# Tuning a minibinder against an HxlR-family regulator

The target is an HxlR-family transcriptional regulator from Truepera.

Target sequence: MPEKRSERERESARGVRAACGAGGHTPTCPVHASVNLLQEKWTLHIIRSLLAGDKGFNELGRDIGGCNPTTLAQRLERLEACGILSKTVTSTSPPRTRYALTEAGRDLQEVIRAISQWGERHLRR

Starting binder sequence: DDISFNEMFDLVEELAEKNPELYEFFLGVLEIWENGDVPDWEEDKKELLEKIREFDEELYKEFLEIEDYNGLWYKLYKYIKKVLNQ

Modelled complex:
């Protein structure tokens, strides 16, 4: 089993990549695959916002500010399908949907930090 | 055509001072969106339309033909803006 990927594993990988917004393309390079995931508008903003804490849909939209709800919903669905974030329903009354980064999503903290540092050095006036 | 969160909430903050009843209605609509998964018009629309009807029967008639949350968002924005410009 560990020596060969099963057909189930290959099918699952293809499904995840299709849902990640590659449109059924299989990435061949980690940088290319990462850029394809992260290049969509609002995606890095969503990740940065969730690194600061779990949020509900409207709270996240208000923190980002510049997107509309339809676009936000589409990005969240894609990021969940890619395994970057998850949603849970709280046990409160009334229950609330919360979005949180997965381990894979939280690992993007170093990417966000590098972007911030580069921007501070080169884009400040 | 597309109304951002910034555009809506800038308008809604003005509403909080000028029409508290409509402001509370808007907050109630948002709460319905947060009581489930990603906003899904088909899942939420009966509850949303009933809340709108309870608030204003004429507004309810305007909202009967909307087909998704983008349409809801746009109509809410236009309605609130109309009220604030009176």
């Amino acid at each position: 089993m560990p020596e060969k990927r099963s057909e189930r594993e290959r099918e699952s990988a293809r499904g995840v990549r299709a849902a990640c917004g590659a449109g059924g393309h299989t990435p061949t390079c980690p940088v290319h695959a990462s850029v394809n995931l992260l290049q969509e508008k609002w995606t890095l903003h969503i990740i940065r916002s969730l690194l600061a804490g779990d949020k509900g849909f409207n709270e996240l939209g208000r923190d980002i500010g510049g997107c509309n709800p339809t676009t936000l919903a589409q990005r969240l669905e894609r990021l969940e399908a890619c395994g970057i974030l998850s949603k849970t329903v709280t046990s409160t009354s009334p229950p609330r949907t919360r979005y949180a980064l997965t381990e894979a999503g939280r690992d993007l903290q170093e990417v966000i930090r590098a972007i911030s540092q580069w921007g501070e050095r080169h884009l400040r006036r | 055509d597309d109304i951002s969160f910034n555009e809506m909430f800038d308008l809604v903050e003005e509403l909080a001072e000028k029409n508290p009843e409509l402001y509370e209605f808007f907050l109630g609509v948002l709460e319905i969106w947060e009581n489930g998964d990603v906003p899904d018009w088909e899942e939420d629309k009966k509850e949303l339309l009933e809340k709108i009807r309870e608030f204003d029967e004429e507004l309810y008639k305007e909202f009967l033909e909307i087909e998704d949350y983008n349409g809801l968002w746009y109509k809410l924005y236009k309605y609130i803006k109309k009220v604030l410009n009176q």

All structures and binding outcomes described here are computed predictions rather than measurements.

## 1. E34T

Binder E34, in helix 2, lies against target N58 and hydrogen-bonds to it. The swap to threonine is predicted to be neutral, so the starting sequence remains the working design. T34 still touches N58 but forms no hydrogen bond, and the backbone of binder L30 also loses its bond to N58. These two bonds seem dispensable in this setting.

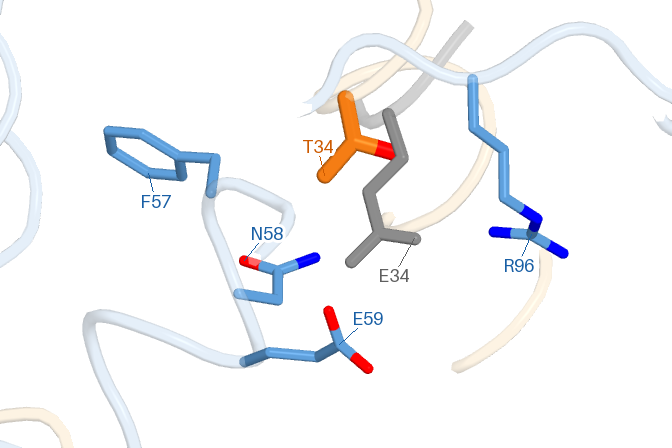
E34T near target F57, N58, E59 and R96, with the old side chain in gray, the new one in orange and target residues in blue. Here and below, any dashes link polar atoms that lie close in one sampled model; some don't hold up in repeat predictions, and the text doesn't count them.

## 2. F5L

In helix 1, binder F5 nestles among target G61, R62, G65, C67, N68, P69 and L72, while its backbone hydrogen-bonds to those of G65 and C67. Leucine here is predicted to be severely harmful. The binder can no longer be placed reliably on the target. Although leucine is hydrophobic too, it probably cannot fill this pocket as a broad, flat ring does.

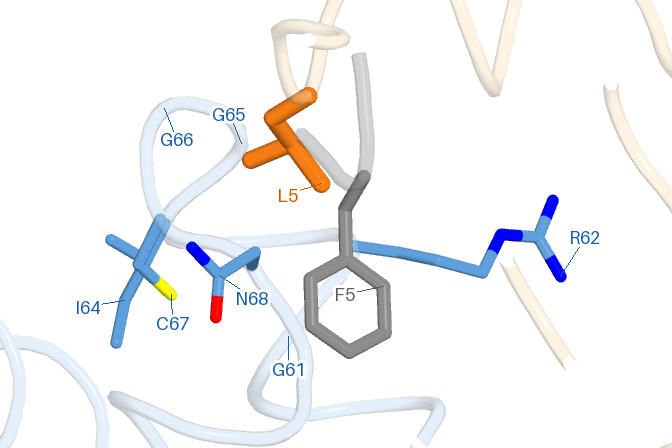
F5L overlaid on the working design's pose, beside target G61, R62, G65, C67 and N68.

## 3. I3Y

Binder I3 sits in the opening loop and only grazes target N68 and P69. The tyrosine variant is predicted to be strongly deleterious, and no convincing complex forms. Such light contacts do not explain so large a loss, though a bulky ring might disturb the approach to binder F5.

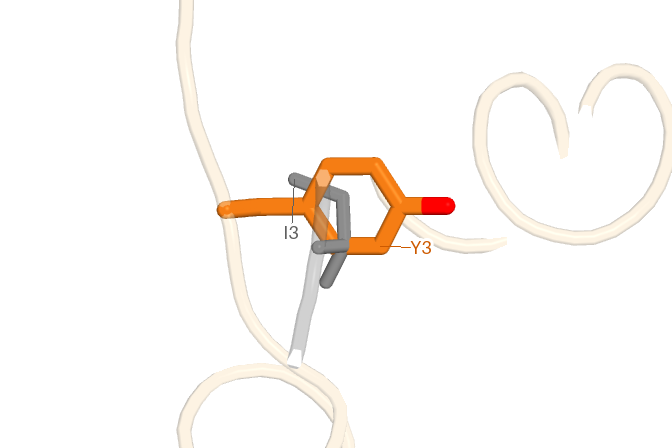
I3Y overlaid on the working design's pose, with no target residue close enough to draw.

## 4. Y69M

Binder Y69, in helix 5, has no consistent contact with the target. Methionine is predicted to be helpful, and this variant becomes the working design. M69 just brushes target T70, while elsewhere binder E34 gains a hydrogen bond to the backbone of target N58. Replacing a rigid ring with a slimmer, flexible chain may let the two surfaces settle together more comfortably.

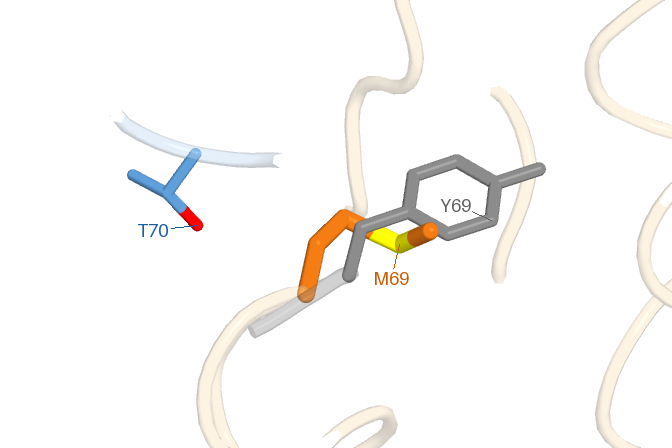
Y69M beside target T70.

## 5. I3L+N6D+W73Y

Binder I3 skims target N68 and P69, binder N6 in helix 1 hydrogen-bonds to the backbone of target G65, and binder W73 in helix 5 rests on target P69. Together the swaps are predicted to be very harmful, leaving the binding position uncertain. Aspartate lacks asparagine's side-chain hydrogen-bond donor, and tyrosine offers less surface than tryptophan. Either could matter, but no swap can be singled out.

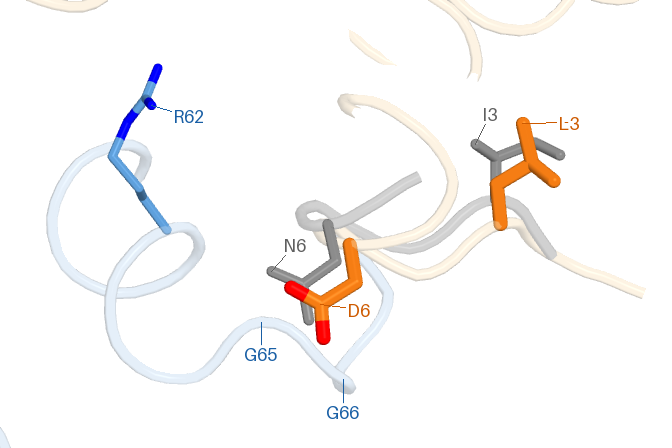
N6D and I3L with target R62, G65 and G66.

## 6. G36A

Binder G36, in the loop after helix 2, hydrogen-bonds through its backbone to target T97. Adding alanine's methyl group is predicted to be highly deleterious. A36 has no stable hold on the target, binder E34 loses its backbone bond to target T97, and binder L30 and V38 lose contact with target N58 and Y99, respectively. A new hydrogen bond from binder N70 to target T70 does not compensate. Glycine can adopt backbone angles that strain other residues, and this turn may need that freedom.

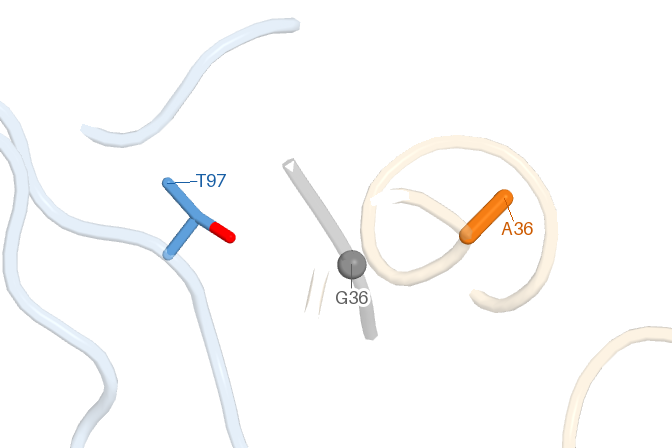
G36A beside target T97.

## 7. I3T+S4V+D37G

In the binder's opening loop, I3 lightly meets target N68 and P69, and S4 leans on target G66. Binder D37 forms a salt bridge with target K87. The combination is predicted to be severely harmful and yields no dependable bound arrangement. Glycine cannot keep the salt bridge and may loosen its loop, but the other swaps could be equally responsible.

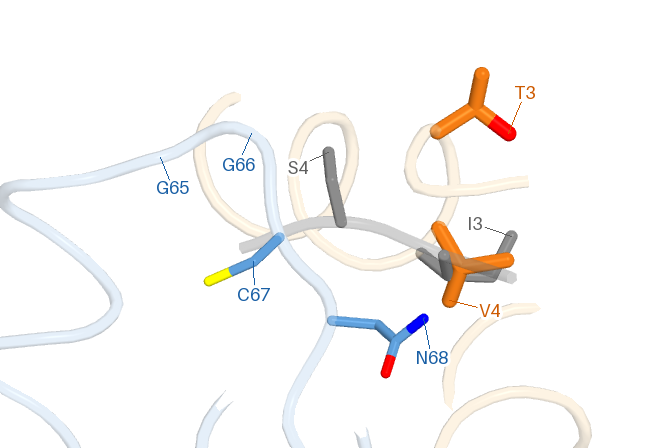
S4V and I3T overlaid on the working design's pose, near target G65, G66, C67 and N68.

## 8. F5W+E31D+N35D

Binder F5 fills its pocket, which now also includes target F57. In helix 2, binder E31 pairs with the charge of target R96, and binder N35 touches target P94. This variant is predicted to be strongly deleterious, with no clear placement on the target. Tryptophan may overfill the pocket, or the shorter D31 may fall short of R96, but the effects cannot be separated.

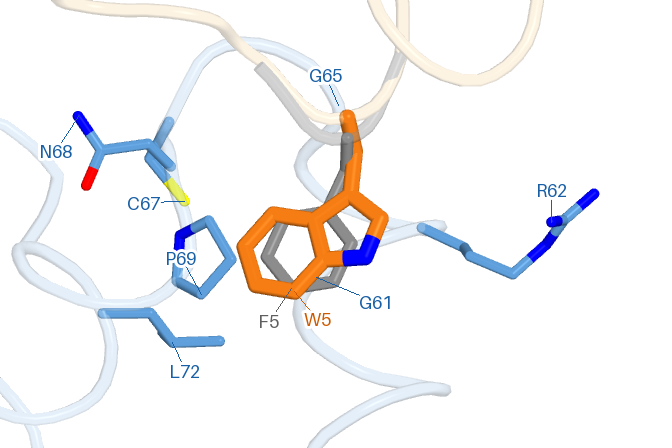
F5W among target G61, R62, G65, C67, N68, P69 and L72.

## 9. S4T

Binder S4 lies against G66 in a target loop. Threonine is predicted to be harmless, and with no clear gain the working design keeps serine. T4 reaches both target G66 and C67, while the salt bridge between binder E31 and target R96 disappears. Keeping a hydroxyl on a short side chain may be why the swap is tolerated.

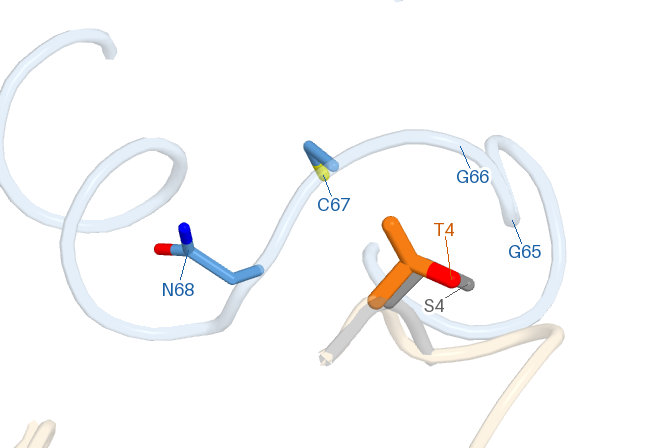
S4T alongside target G65, G66, C67 and N68.

## 10. E34D

Binder E34 now hydrogen-bonds to the side chain and backbone of target N58, and its own backbone pairs with that of target T97. Shortening it to aspartate is predicted to be beneficial, so E34D joins Y69M in the working design. D34 keeps those bonds and adds one to the backbone of target F57, while binder V38 gains contact with target E77.

Target F57 and N58 begin a helix, where exposed backbone NH groups commonly welcome a carboxylate. The shorter side chain probably positions that charge better. This fits the neutral result for threonine, which is short but uncharged.

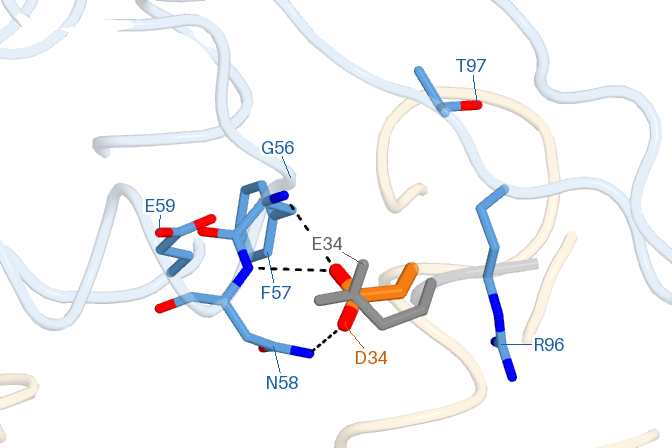
E34D with target G56, F57, N58, E59, R96 and T97.

## 11. W33F

From helix 2, binder W33 spans target F57 and P69. Phenylalanine in its place is predicted to be very harmful. F33 touches target F57 and N58 but no longer P69. Binder L30 loses its packing against target N58, binder D34 loses a hydrogen bond to it, and binder V38 shifts from target A73 to F57. The larger tryptophan ring seems to brace this region and keep its neighbors aligned.

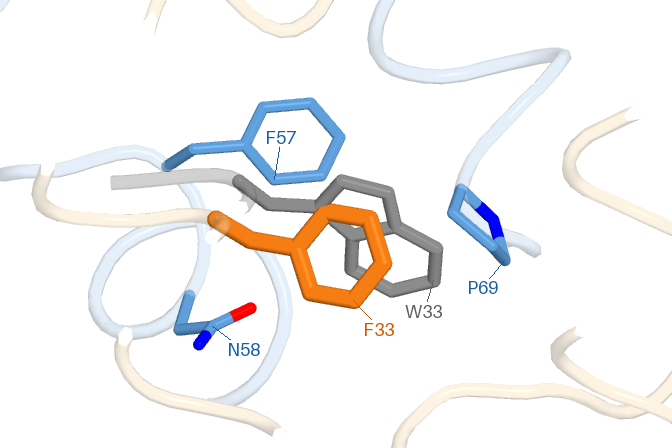
W33F beside target F57, N58 and P69.

## 12. L30R+E31R+N35D

Along helix 2, binder L30 contacts target N58, binder E31 forms a salt bridge with target R96, and binder N35 grazes target P95 and R96. These swaps are predicted to be severely deleterious, and the complex becomes too uncertain to interpret. R31 would put a positive charge near the positive R96, so repulsion is a plausible contributor, though it is not tested alone.

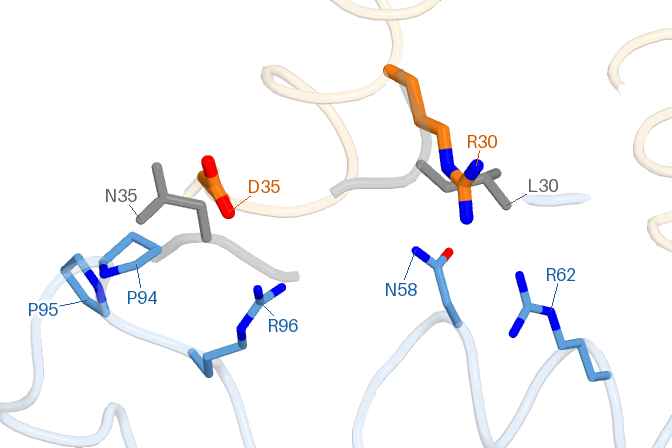
N35D and L30R with target N58, R62, P94, P95 and R96.

## 13. I3V+W33F+N35Y

Binder W33 bridges target F57 and P69. Binder I3 makes only glancing contact with target N68 and P69, as does binder N35 with target P95 and R96. The variant is predicted to be harmful and is not kept.

V3 stays peripheral, F33 again misses P69, and Y35 settles against target P94. Binder V38 trades target A73 and E77 for V89 and P95, binder M69 reaches target F57, and binder L30 loses its packing against target N58. The loss is milder than with W33F alone, suggesting that one or both companion swaps partly compensate.

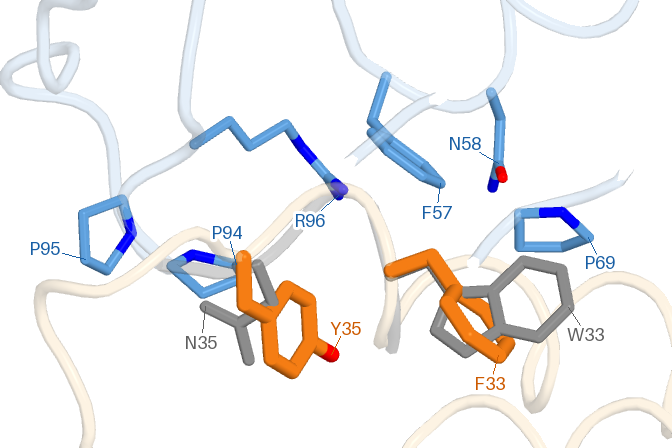
N35Y and W33F with target F57, N58, P69, P94, P95 and R96.

## 14. F5S

Binder F5 occupies the pocket running from target G61 to L72. A swap to serine is predicted to be highly harmful. The binder adopts a different pose, in which S5 touches target A73 and hydrogen-bonds to target E77, K87 and Y99. Removing the ring apparently removes an anchor, and new hydrogen bonds elsewhere do not make up for it.

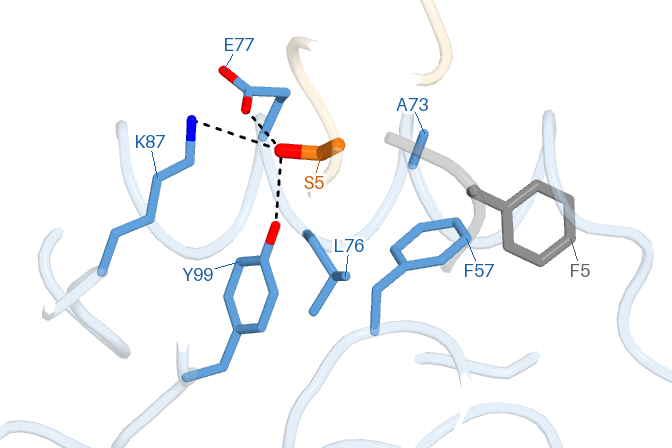
F5S with the old binder overlaid on the variant's pose, near target F57, A73, L76, E77, K87 and Y99.

## 15. N35E+P39N+E50K

Binder N35 skims target P95 and R96, binder P39 in the following loop rests on target F57, and binder E50 in helix 3 has no lasting target contact. This set is predicted to be helpful, and all three swaps enter the working design.

E35 lies against target P94 and N39 against target E77, while K50 stays off the interface. Binder V38 and M69 both gain contact with target F57, and V38 leaves target E77 and Y99. Removing proline may free the loop to repack, and glutamate may suit the nearby positive charge of target R96, but the credit belongs to the set.

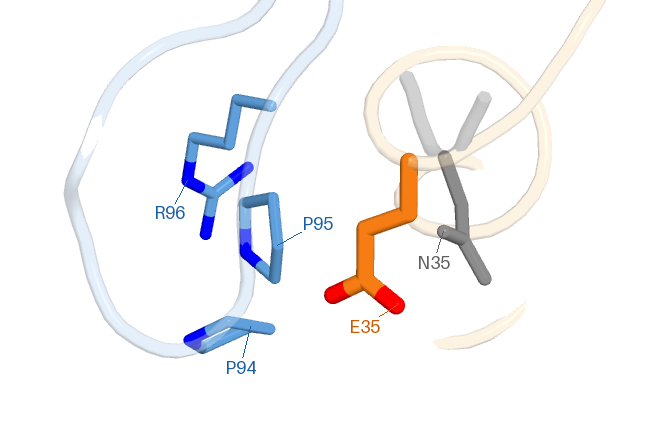
N35E beside target P94, P95 and R96.

## 16. I3V+E13D+V38P

Binder I3 brushes target N68 and P69, binder E13 in helix 1 has no regular target partner, and binder V38 sits against target F57 and A73. The combined change is predicted to be neutral, and the working design stands. V3 and D13 behave like their predecessors, while P38 keeps only F57. Binder M69 gains target T70 as binder F5 loses target F57, so small gains and losses may cancel.

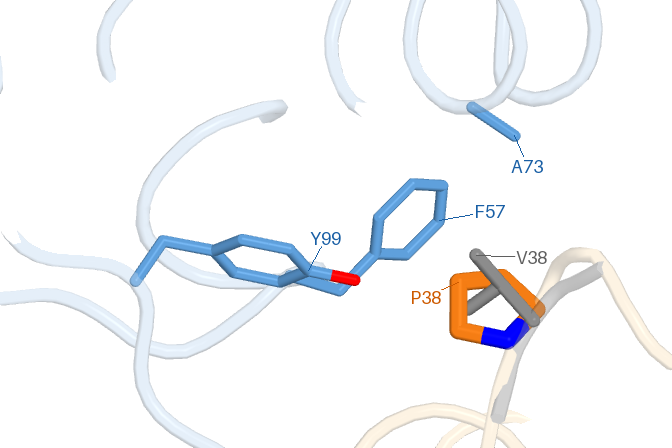
V38P near target F57, A73 and Y99.

## 17. F5M+D34F+E35K

Binder F5 fills its pocket, and binder E35 touches target P94. Binder D34 hydrogen-bonds to target F57, N58 and T97, and now also forms a salt bridge with target R96. Replacing all three is predicted to be strongly deleterious, and no trustworthy complex emerges. Losing the anchoring ring, losing the carboxylate's bonds and reversing a charge near R96 could each contribute.

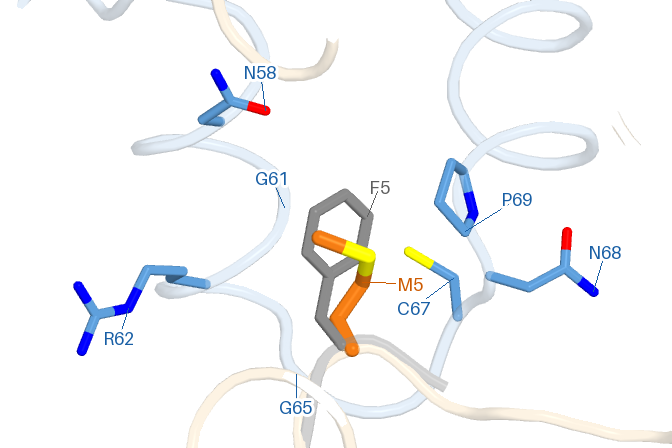
F5M overlaid on the working design's pose, among target N58, G61, R62, G65, C67, N68 and P69.

## 18. E13D

Binder E13, with no persistent target contact, is now swapped on its own. Aspartate is predicted to be severely harmful, leaving the binder without a well-defined position. Contacts do not explain this. Aspartate favors helices less than glutamate does, but the same swap is tolerated in variant 16, so any such effect would have to depend on the accompanying swaps.

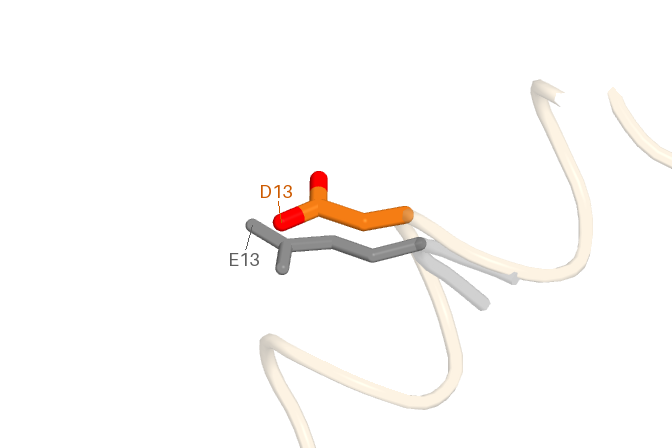
E13D overlaid on the working design's pose, with no target residue near enough to show.

## 19. S4N

Binder S4 rests against target G66, immediately before binder F5. Asparagine here is predicted to be highly deleterious, and the binding mode becomes unclear. Since threonine is tolerated, the longer amide side chain may fit poorly this close to the target loop.

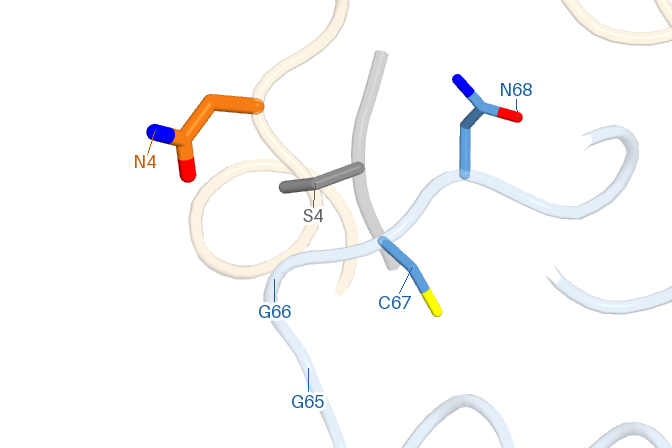
S4N overlaid on the working design's pose, beside target G65, G66, C67 and N68.

## The resulting design

The best design overall is variant 15, which carries E34D+N35E+P39N+E50K+Y69M. Relative to the start, these swaps together are predicted to be strongly beneficial, and the interface is modelled with confidence.

Final binder sequence: DDISFNEMFDLVEELAEKNPELYEFFLGVLEIWDEGDVNDWEEDKKELLKKIREFDEELYKEFLEIEDMNGLWYKLYKYIKKVLNQ

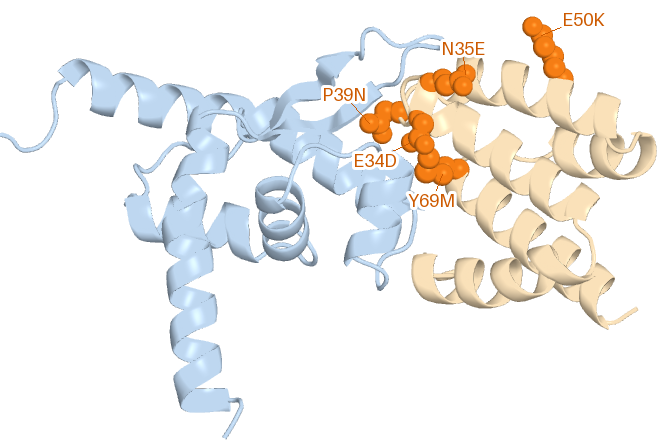
The whole final complex, with the target in pale blue, the binder in pale orange and side chains that differ from the start as orange spheres.

## What this target wants from a binder

The predictions favor two aromatic anchors on the binder: phenylalanine at position 5, in the pocket from target G61 to L72, and tryptophan at 33, across target F57 and P69. Next to that tryptophan, they favor aspartate at 34 to meet the backbone of target F57 and N58, and glycine at 36 to hold the turn against target T97.

Around this core, flexible methionine is preferred to tyrosine at binder position 69, while E35, N39 and K50 are supported only as a group. The best design also keeps binder N6 on target G65, binder W73 on target P69, and the binder acids E31 and D37 facing target R96 and K87, although none of these is tested alone.

The predictions argue against shrinking either anchor, replacing binder G36, or crowding the opening loop with tyrosine at 3 or asparagine at 4. More tentatively, they disfavor positive charge near target R96, and they suggest caution even at positions such as binder E13 that lie outside the interface.